# A nanobody against the helical face of an Ideonella Hpt domain

An arginine stands out from one helix of this site, and the starting nanobody surrounds it with two aspartates, a tryptophan, a leucine and a backbone hydrogen bond. The target is an Hpt domain-containing protein from Ideonella, and the sequence here may be just one domain of it.

Target sequence: MRTEALAVLRSLDPAGGSMFVLRVLKTYLGSLDRYLPEILAARGRGDAAALRMVVHSLKSSSLQIGAEPFGQLCAEIERELVALGLDSPGMDQRLATLAVDAQGVRRRVEWTLAEEAAR

Starting nanobody: EVQLVESGGGLVQAGGSLRLFCAASGFTLDDSLTAWLRQAPGKRREWVALIFPDGLTDYADSVKDRFTISRDNAKNTVSLQMNSLKPEDTAIYFCARRLGGYTILWGQGTQVTVSS

Folding the sequences together gives this model.
Amino acid sequence: MRTEALAVLRSLDPAGGSMFVLRVLKTYLGSLDRYLPEILAARGRGDAAALRMVVHSLKSSSLQIGAEPFGQLCAEIERELVALGLDSPGMDQRLATLAVDAQGVRRRVEWTLAEEAAR
Amino acid sequence: EVQLVESGGGLVQAGGSLRLFCAASGFTLDDSLTAWLRQAPGKRREWVALIFPDGLTDYADSVKDRFTISRDNAKNTVSLQMNSLKPEDTAIYFCARRLGGYTILWGQGTQVTVSS
Repeated sequence: MRTEALAVLRSLDPAGGSMFVLRVLKTYLGSLDRYLPEILAARGRGDAAALRMVVHSLKSSSLQIGAEPFGQLCAEIERELVALGLDSPGMDQRLATLAVDAQGVRRRVEWTLAEEAAR
Repeated sequence: EVQLVESGGGLVQAGGSLRLFCAASGFTLDDSLTAWLRQAPGKRREWVALIFPDGLTDYADSVKDRFTISRDNAKNTVSLQMNSLKPEDTAIYFCARRLGGYTILWGQGTQVTVSS
């Protein structure tokens, strides 16, 4: 994760401590837990609007914490959904990649959260 | 000109309610992390509430269950509903919102005064 993004979040804590960063990172883990199952569910329902909303939210949330490669993957999938819908070639493989990459981001955020809490 | 503008502050008796608004002006901002902070006279600014791009929220322990942060994406505004106000809530309230990932835009603040 980008250290500049975390530094910006720390600047909102008046003593330069980690409390606000910890709250933001915990909130991000909640976002992953809420939205990852919805990706598969919305795809299974054929609900392009719900899928676009989920990947948009994950894009925005990931960029806030500096998870930029994952945020960029979400942005690419969002653009493909807007342009081509659910029938975009390779969409199922793209969503599978997103699910795998999200677990990597989860582990990295959990590590960062533990590291930040020990500060 | 790019600005955040807080409004809705004022004088209220203890136990009363106020609703603050934070509106973006001069720019369009997609979903971003927005926070409310406050600064009482002679004290450091402190974090009060946050709302995450996906709508999840969190609160400082001192205001939990009394304050509610919410967002209206159509109006590009974030609000703070403050119930059961106490004299200790007297402060200038600021909203802060991220621009461009590494920049924070601050509003000018709105005064909230809670009398006993």

Every structure and outcome here reflects how a prediction model sees the interface, and none comes from the bench. Numbering runs sequentially along each chain, without an antibody scheme.

That arginine is target Arg23. Beside it, target Phe20 and Val24 form a hydrophobic patch under the binder's CDR1, CDR2 and framework. CDR2 continues toward target Ser31 and Tyr35, while CDR3 lies along target Val8 and Leu12. Substitutions are always in the binder, and each design is built on and compared with the best so far, which I call the reference.

## The central patch and its flanks

In terms of predicted binding, Leu33→Val with Phe52→Trp is a large step backward from the starting design. Binder Leu33 rests on target Phe20, Val24 and Gln64, and binder Phe52 on target Val24, Thr27, Tyr28 and Ser61. The variant has no reliable pose. Shortening one side chain while enlarging its neighbour may spoil their shared fit, but the two effects cannot be separated.

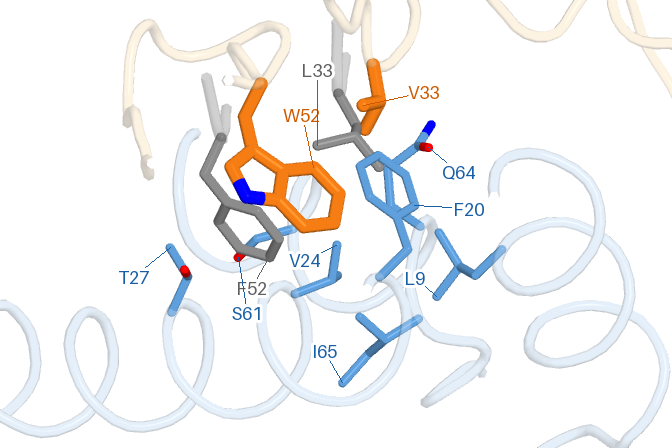
Phe52→Trp and Leu33→Val near target Phe20, Val24, Thr27 and Gln64, with old side chains gray, new ones orange and target residues blue. Throughout, dashed lines are the polar contacts of just the one model drawn; only those that persist from model to model count as bonds in the text.

With Asp54→Met, modelled target engagement is comparable to the reference. The aspartate hydrogen-bonds to target Ser31 and, through backbone, to Tyr35. Methionine gives up those bonds and packs against target Tyr35, Met53, Val54 and Ser57, perhaps an even trade. The starting design remains the reference.

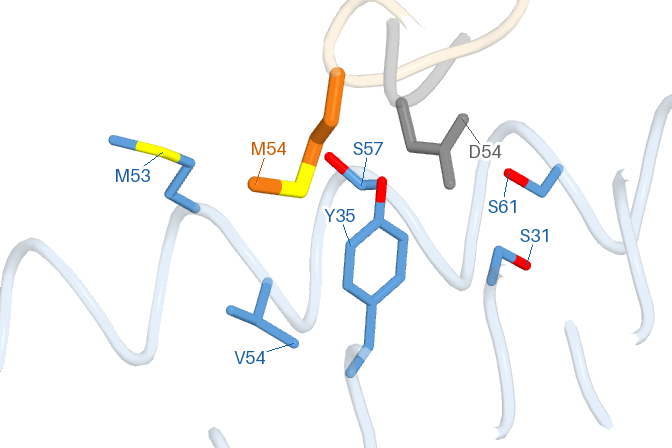
Asp54→Met among target Ser31, Tyr35, Met53, Val54 and Ser57.

The likely effect of Ile104→Val is that binding gets weaker. This CDR3 isoleucine covers target Val8 and Leu12, and with valine the model cannot settle on a pose. One methyl group may matter to the packing here, though there are no new contacts to check that against.

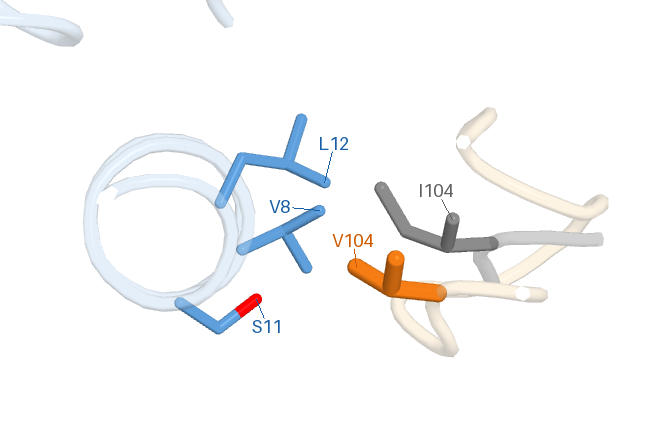
Ile104→Val beside target Val8, Ser11 and Leu12.

Set against the reference, the Leu56→Phe variant is predicted to bind less well. The leucine lies on target Thr27, Gly30 and Ser31, a shallow stretch of helix that may suit a branched chain better than a rigid ring. Again, no dependable pose emerges.

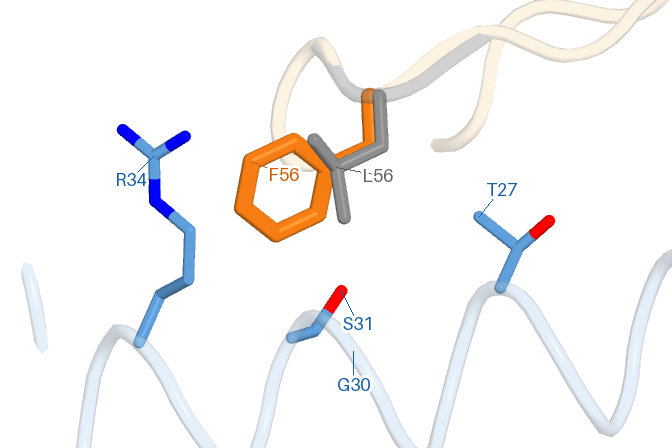
Leu56→Phe over target Thr27, Gly30, Ser31 and Arg34.

## CDR3 and CDR2 around target Gln64

If you make Leu99→Asn, predicted binding goes up sharply. The leucine has no consistent contact with the target, and the asparagine only grazes target Gln64, so local contacts explain little. A polar residue here may favor a different seating of the loop. The framework does engage more: binder Leu37 reaches target Leu12, Arg44 meets target Pro14, and Arg45 forms a main-chain hydrogen bond with target Ala15. A few contacts go, including the bond from binder Asp31 to target His56. This design becomes the reference.

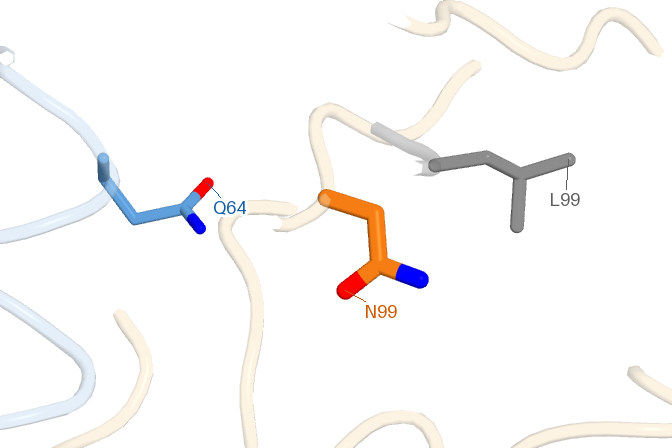
Leu99→Asn next to target Gln64.

Computed affinity following Asp54→Met, now on the Asn99 background, turns out lower. In this reference the aspartate hydrogen-bonds to target Ser31 and also forms a salt bridge with target Arg34. Methionine keeps only packing, on target Tyr35 and Ser57, and binder Trp47 loses hold of target Asp13. The aspartate's added ionic role may be why replacing it now carries a cost.

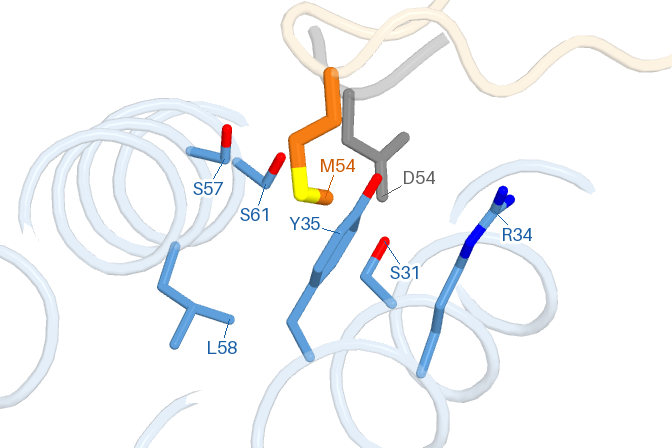
Asp54→Met near target Ser31, Arg34, Tyr35 and Ser57.

For predicted binding, Pro53→Asn is a major setback. The proline sits against target Ser60 and Gln64. Asparagine packs on target Ser60 and Ser61 and gains a hydrogen bond to the backbone of target Ser57, but binder Ala35 leaves target Phe20 and Arg45 loses target Pro14 and Ala15. I suspect proline's rigidity shapes CDR2 in a way that is worth more than the extra bond.

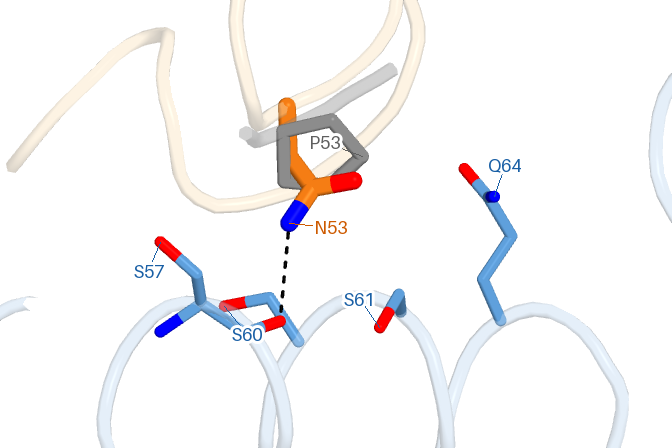
Pro53→Asn facing target Ser57, Ser60, Ser61 and Gln64.

Together, Arg98→Val and Gly100→Leu improve modelled engagement of the target. The arginine packs on target Ala5 and Gln64, whereas valine settles among target Val8, Leu9 and Leu12 and keeps the backbone hydrogen bond to Gln64. Leucine covers target Leu63 and Gln64, where glycine hardly made contact, and binder Tyr102 gains a bond to the backbone of target Leu63. Both changes put aliphatic side chains on largely nonpolar surface, although neither can take the credit alone. The pair is carried forward in the new reference.

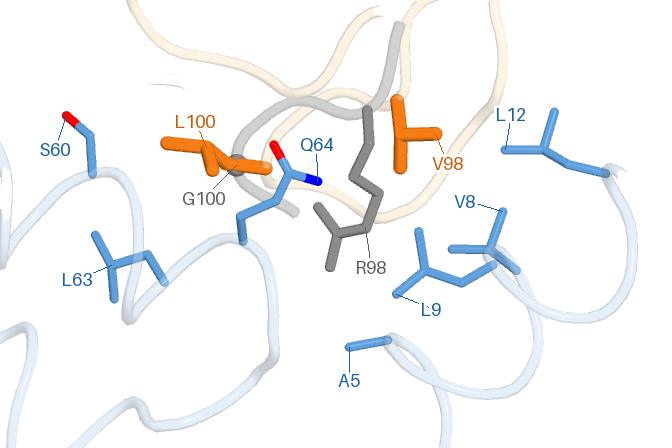
Arg98→Val and Gly100→Leu against target Val8, Leu9, Leu12, Leu63 and Gln64.

## The N-terminal helix and the CDR1 contacts

With Leu33→Gly and Tyr102→Gln, binding is expected to get much weaker. Glycine gives up the leucine's packing on target Val24 and its backbone bond to target Gln64, which it now only brushes. The tyrosine spans target Arg2, Glu4, Ala5 and Val8 and hydrogen-bonds to Leu63 and Glu68, while glutamine finds no lasting partner. The whole pose shifts. Two substantial contacts vanish at once, so I cannot apportion the loss.

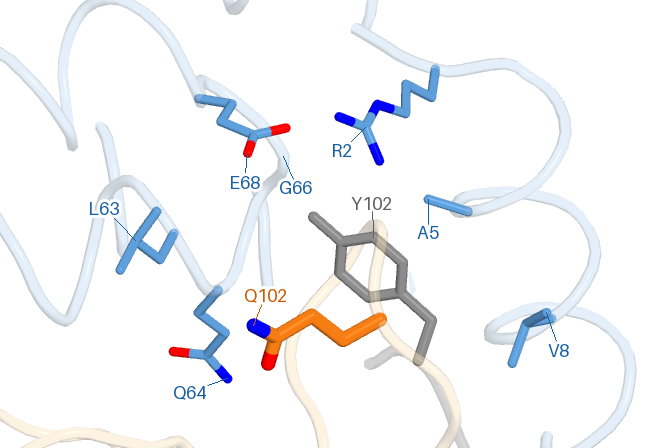
Tyr102→Gln near target Arg2, Ala5, Val8, Leu63 and Glu68.

Compared with the reference, Thr103→Ser with Ile104→Val is about indistinguishable in predicted binding. Binder residue 103 just skims target Val8 either way. Valine at 104 keeps target Leu12 and lets go of Val8. Since Ile104→Val alone was costly earlier, binder Val98 may now cover that surface well enough, or the serine may compensate. The reference is unchanged.

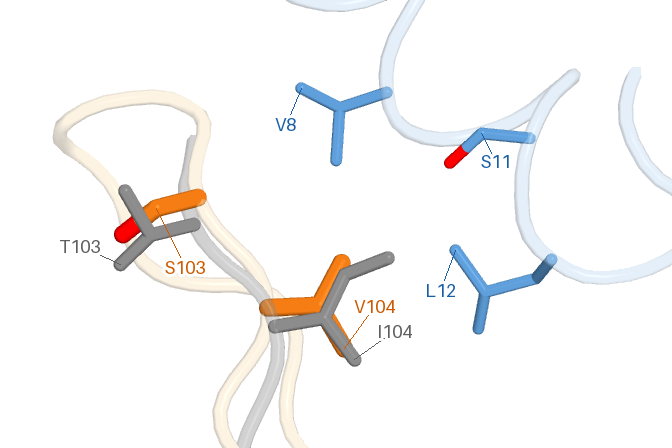
Ile104→Val and Thr103→Ser along target Val8, Ser11 and Leu12.

Make Ala35→Pro and Tyr102→Phe, and computed binding stays put. Proline packs on target Phe20 as alanine does. Phenylalanine retains the ring's contacts with target Arg2, Glu4, Ala5 and Val8 but, lacking a hydroxyl, loses the hydrogen bonds to Leu63 and Glu68. This suggests the ring matters more than those bonds, with the caveat that two residues change. Neither substitution is kept.

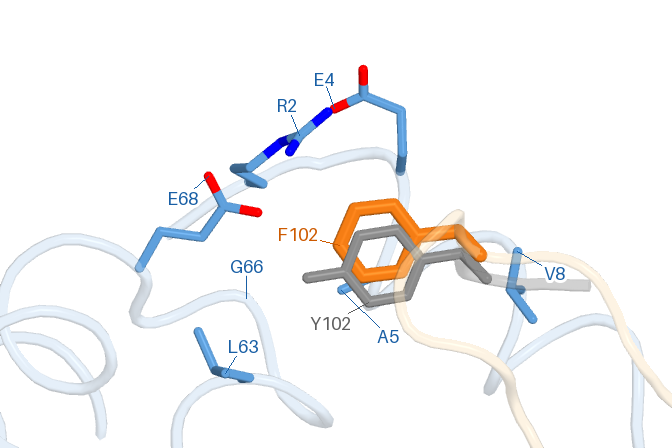
Tyr102→Phe beside target Arg2, Glu4, Ala5, Val8 and Glu68.

## CDR2, from target Arg23 to Ser61

Predicted affinity after Pro53→Leu is lower. Leucine keeps the contact with target Ser60 and adds Ser61, yet binder Arg44, Arg45 and Trp47 lose contacts with target Pro14, Ala15 and Asp13, respectively. As with asparagine, a local gain accompanies distant losses, which fits the idea that proline helps set how the nanobody sits.

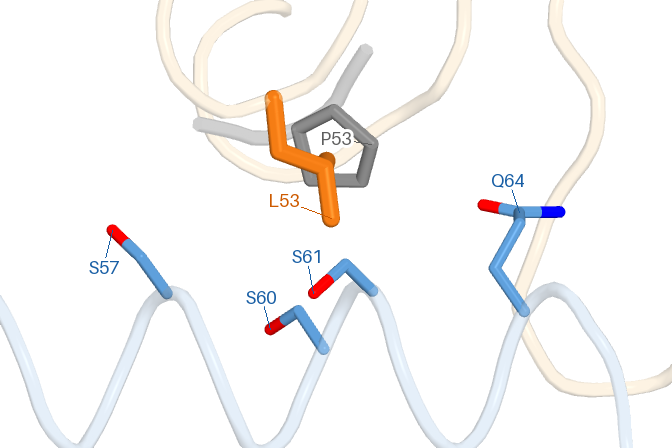
Pro53→Leu facing target Ser57, Ser60, Ser61 and Gln64.

In terms of modelled binding, Phe52→Leu is an improvement over the reference. Leucine holds target Thr27 and Tyr28 but drops the ring's contacts with Val24 and Ser61. Meanwhile binder Asp54 gains packing on target Ser57 and hydrogen bonds to Ser61, although binder Arg44 and Arg45 lose contacts at target Pro14 and Ala15. The smaller side chain plausibly makes room for the tip of CDR2 to approach the serines. This becomes the reference.

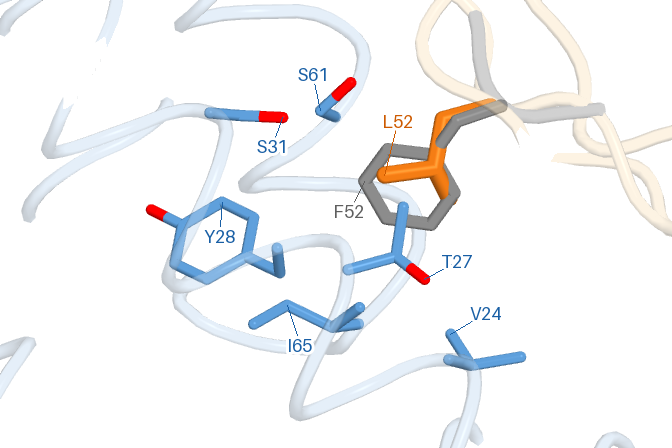
Phe52→Leu among target Val24, Thr27, Tyr28 and Ser61.

On this background, Leu56→Phe reduces predicted target engagement. The leucine now rests on target Gly30, Ser31 and Arg34, and the ring exchanges Gly30 for Tyr35. Binder Arg45 even gains contacts with target Leu12 and Pro14, so the contacts offer no clear reason for the decline.

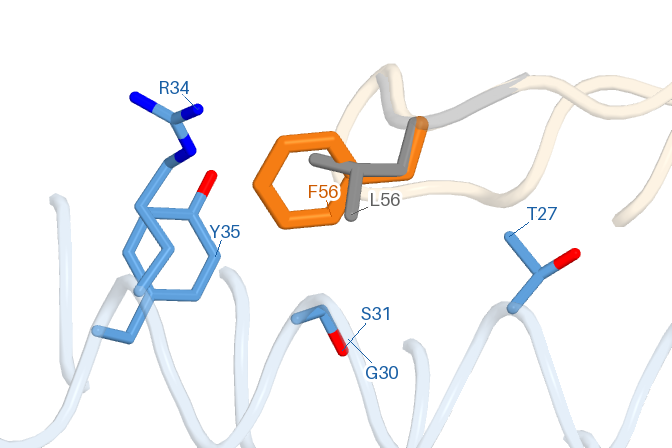
Leu56→Phe near target Gly30, Ser31, Arg34 and Tyr35.

The expected effect of Asp58→Trp is much weaker binding. The aspartate forms a salt bridge with target Arg23, and the variant cannot be placed with confidence. Tryptophan removes the charge and adds bulk beside an already well-surrounded arginine, and either could be responsible.

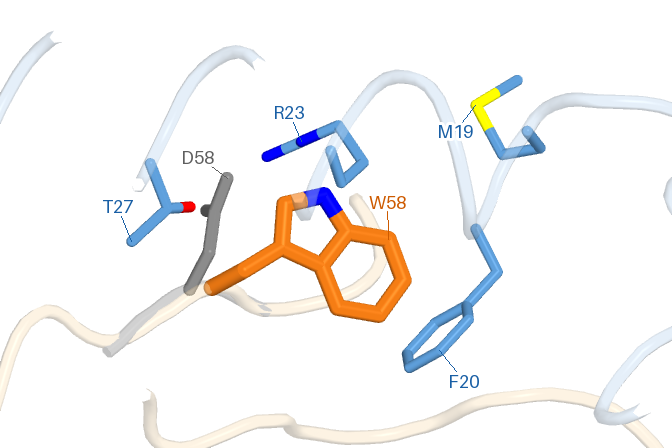
Asp58→Trp near target Met19, Phe20, Arg23 and Thr27, with the variant laid onto the earlier design's pose.

Against the Leu52 reference, Asp54→Met comes out inferior in predicted binding. Methionine packs broadly on target Ser31, Tyr35, Ser57, Leu58 and Ser61 and keeps the backbone bond to Tyr35. However, the aspartate's hydrogen bonds to target Ser31 and Ser61 are gone, and binder Trp47 again loses target Asp13. Packing seems to match the aspartate only when it has few polar partners, as in the starting design.

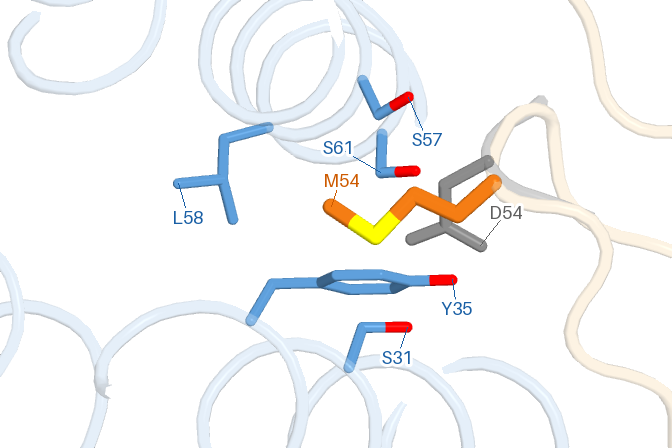
Asp54→Met among target Ser31, Tyr35, Ser57, Leu58 and Ser61.

If you make Leu56→Asp, modelled binding goes down steeply. The aspartate gains a hydrogen bond to target Ser31 and a salt bridge with Arg34, but surrenders the leucine's packing on Gly30, Ser31 and Arg34. Farther off, binder Leu50 loses target Thr27, Val98 loses target Leu9, and Leu100 loses target Gln64. A surface salt bridge probably cannot repay the lost packing and the cost of desolvating a charge so near binder Asp54.

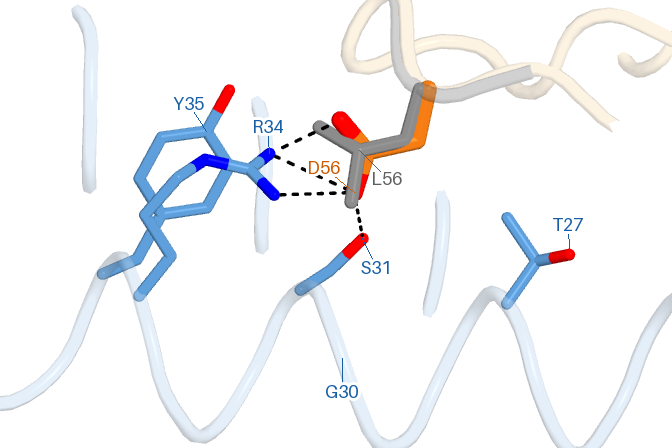
Leu56→Asp beside target Gly30, Ser31 and Arg34.

Computed affinity following Leu56→Phe with Ile104→Val turns out lower. The ring touches the same target residues as leucine, Gly30, Ser31 and Arg34. Valine keeps target Leu12 but loses Val8, and binder Val98 slips off target Leu9. Phe56 alone is already unfavorable on this reference, so the valine need not be to blame.

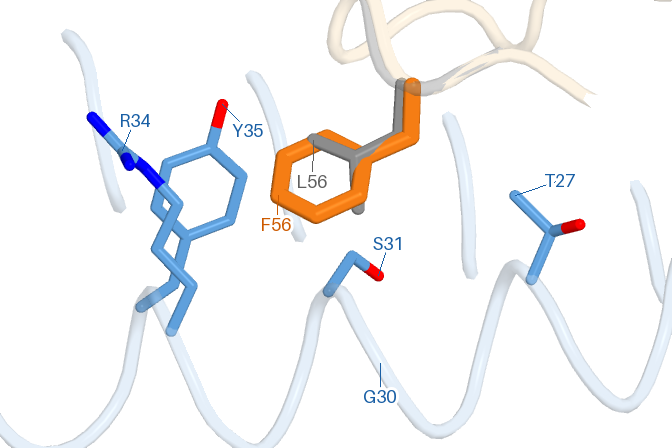
Leu56→Phe over target Thr27, Gly30, Ser31, Arg34 and Tyr35.

## The assembled interface

The best design overall carries Phe52→Leu, Arg98→Val, Leu99→Asn and Gly100→Leu. Its interface is modelled with confidence, and it is predicted to bind far better than the starting nanobody.

Final nanobody: EVQLVESGGGLVQAGGSLRLFCAASGFTLDDSLTAWLRQAPGKRREWVALILPDGLTDYADSVKDRFTISRDNAKNTVSLQMNSLKPEDTAIYFCARVNLGYTILWGQGTQVTVSS

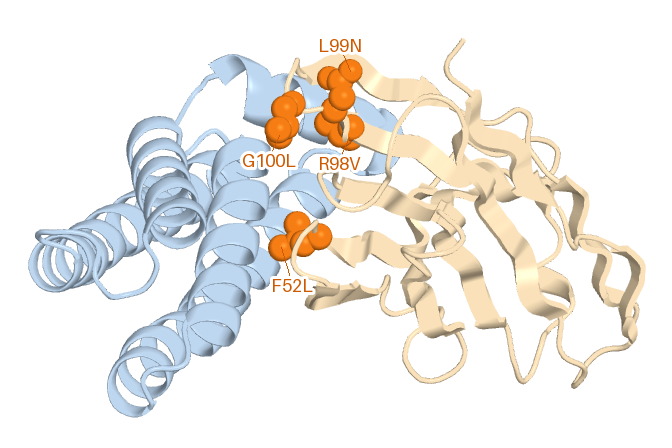
The final complex, with the target pale blue, the binder pale orange and side chains that differ from the start as orange spheres.

## What this target wants

The predictions favor hydrophobic cover for the centre of the site. Binder Leu33, Ala35, Trp47 and Leu50 gather on target Phe20, and both designs that shrink Leu33 fare badly, though each carries a second substitution. At target Arg23, they favor the compact acid Asp58, which works alongside Asp61 and the backbone of Tyr59.

In CDR2, the preferred binder residues are leucine at 52 against target Thr27 and Tyr28, proline at 53, aspartate at 54 for target Ser31 and Ser61, and leucine at 56. In CDR3, the predictions favor the aliphatic pair Val98 and Leu100 against target Val8, Leu9, Leu63 and Gln64, an aromatic ring at 102, and polar Asn99, whose benefit appears indirect. Isoleucine is the safer choice at 104, over target Val8 and Leu12.

The predictions argue against replacing Pro53, putting methionine at 54 once its polar network has formed, placing phenylalanine or aspartate at 56, and trading Asp58 for tryptophan. On this surface, a new hydrogen bond or salt bridge is not enough if the rest of the nanobody loses its fit.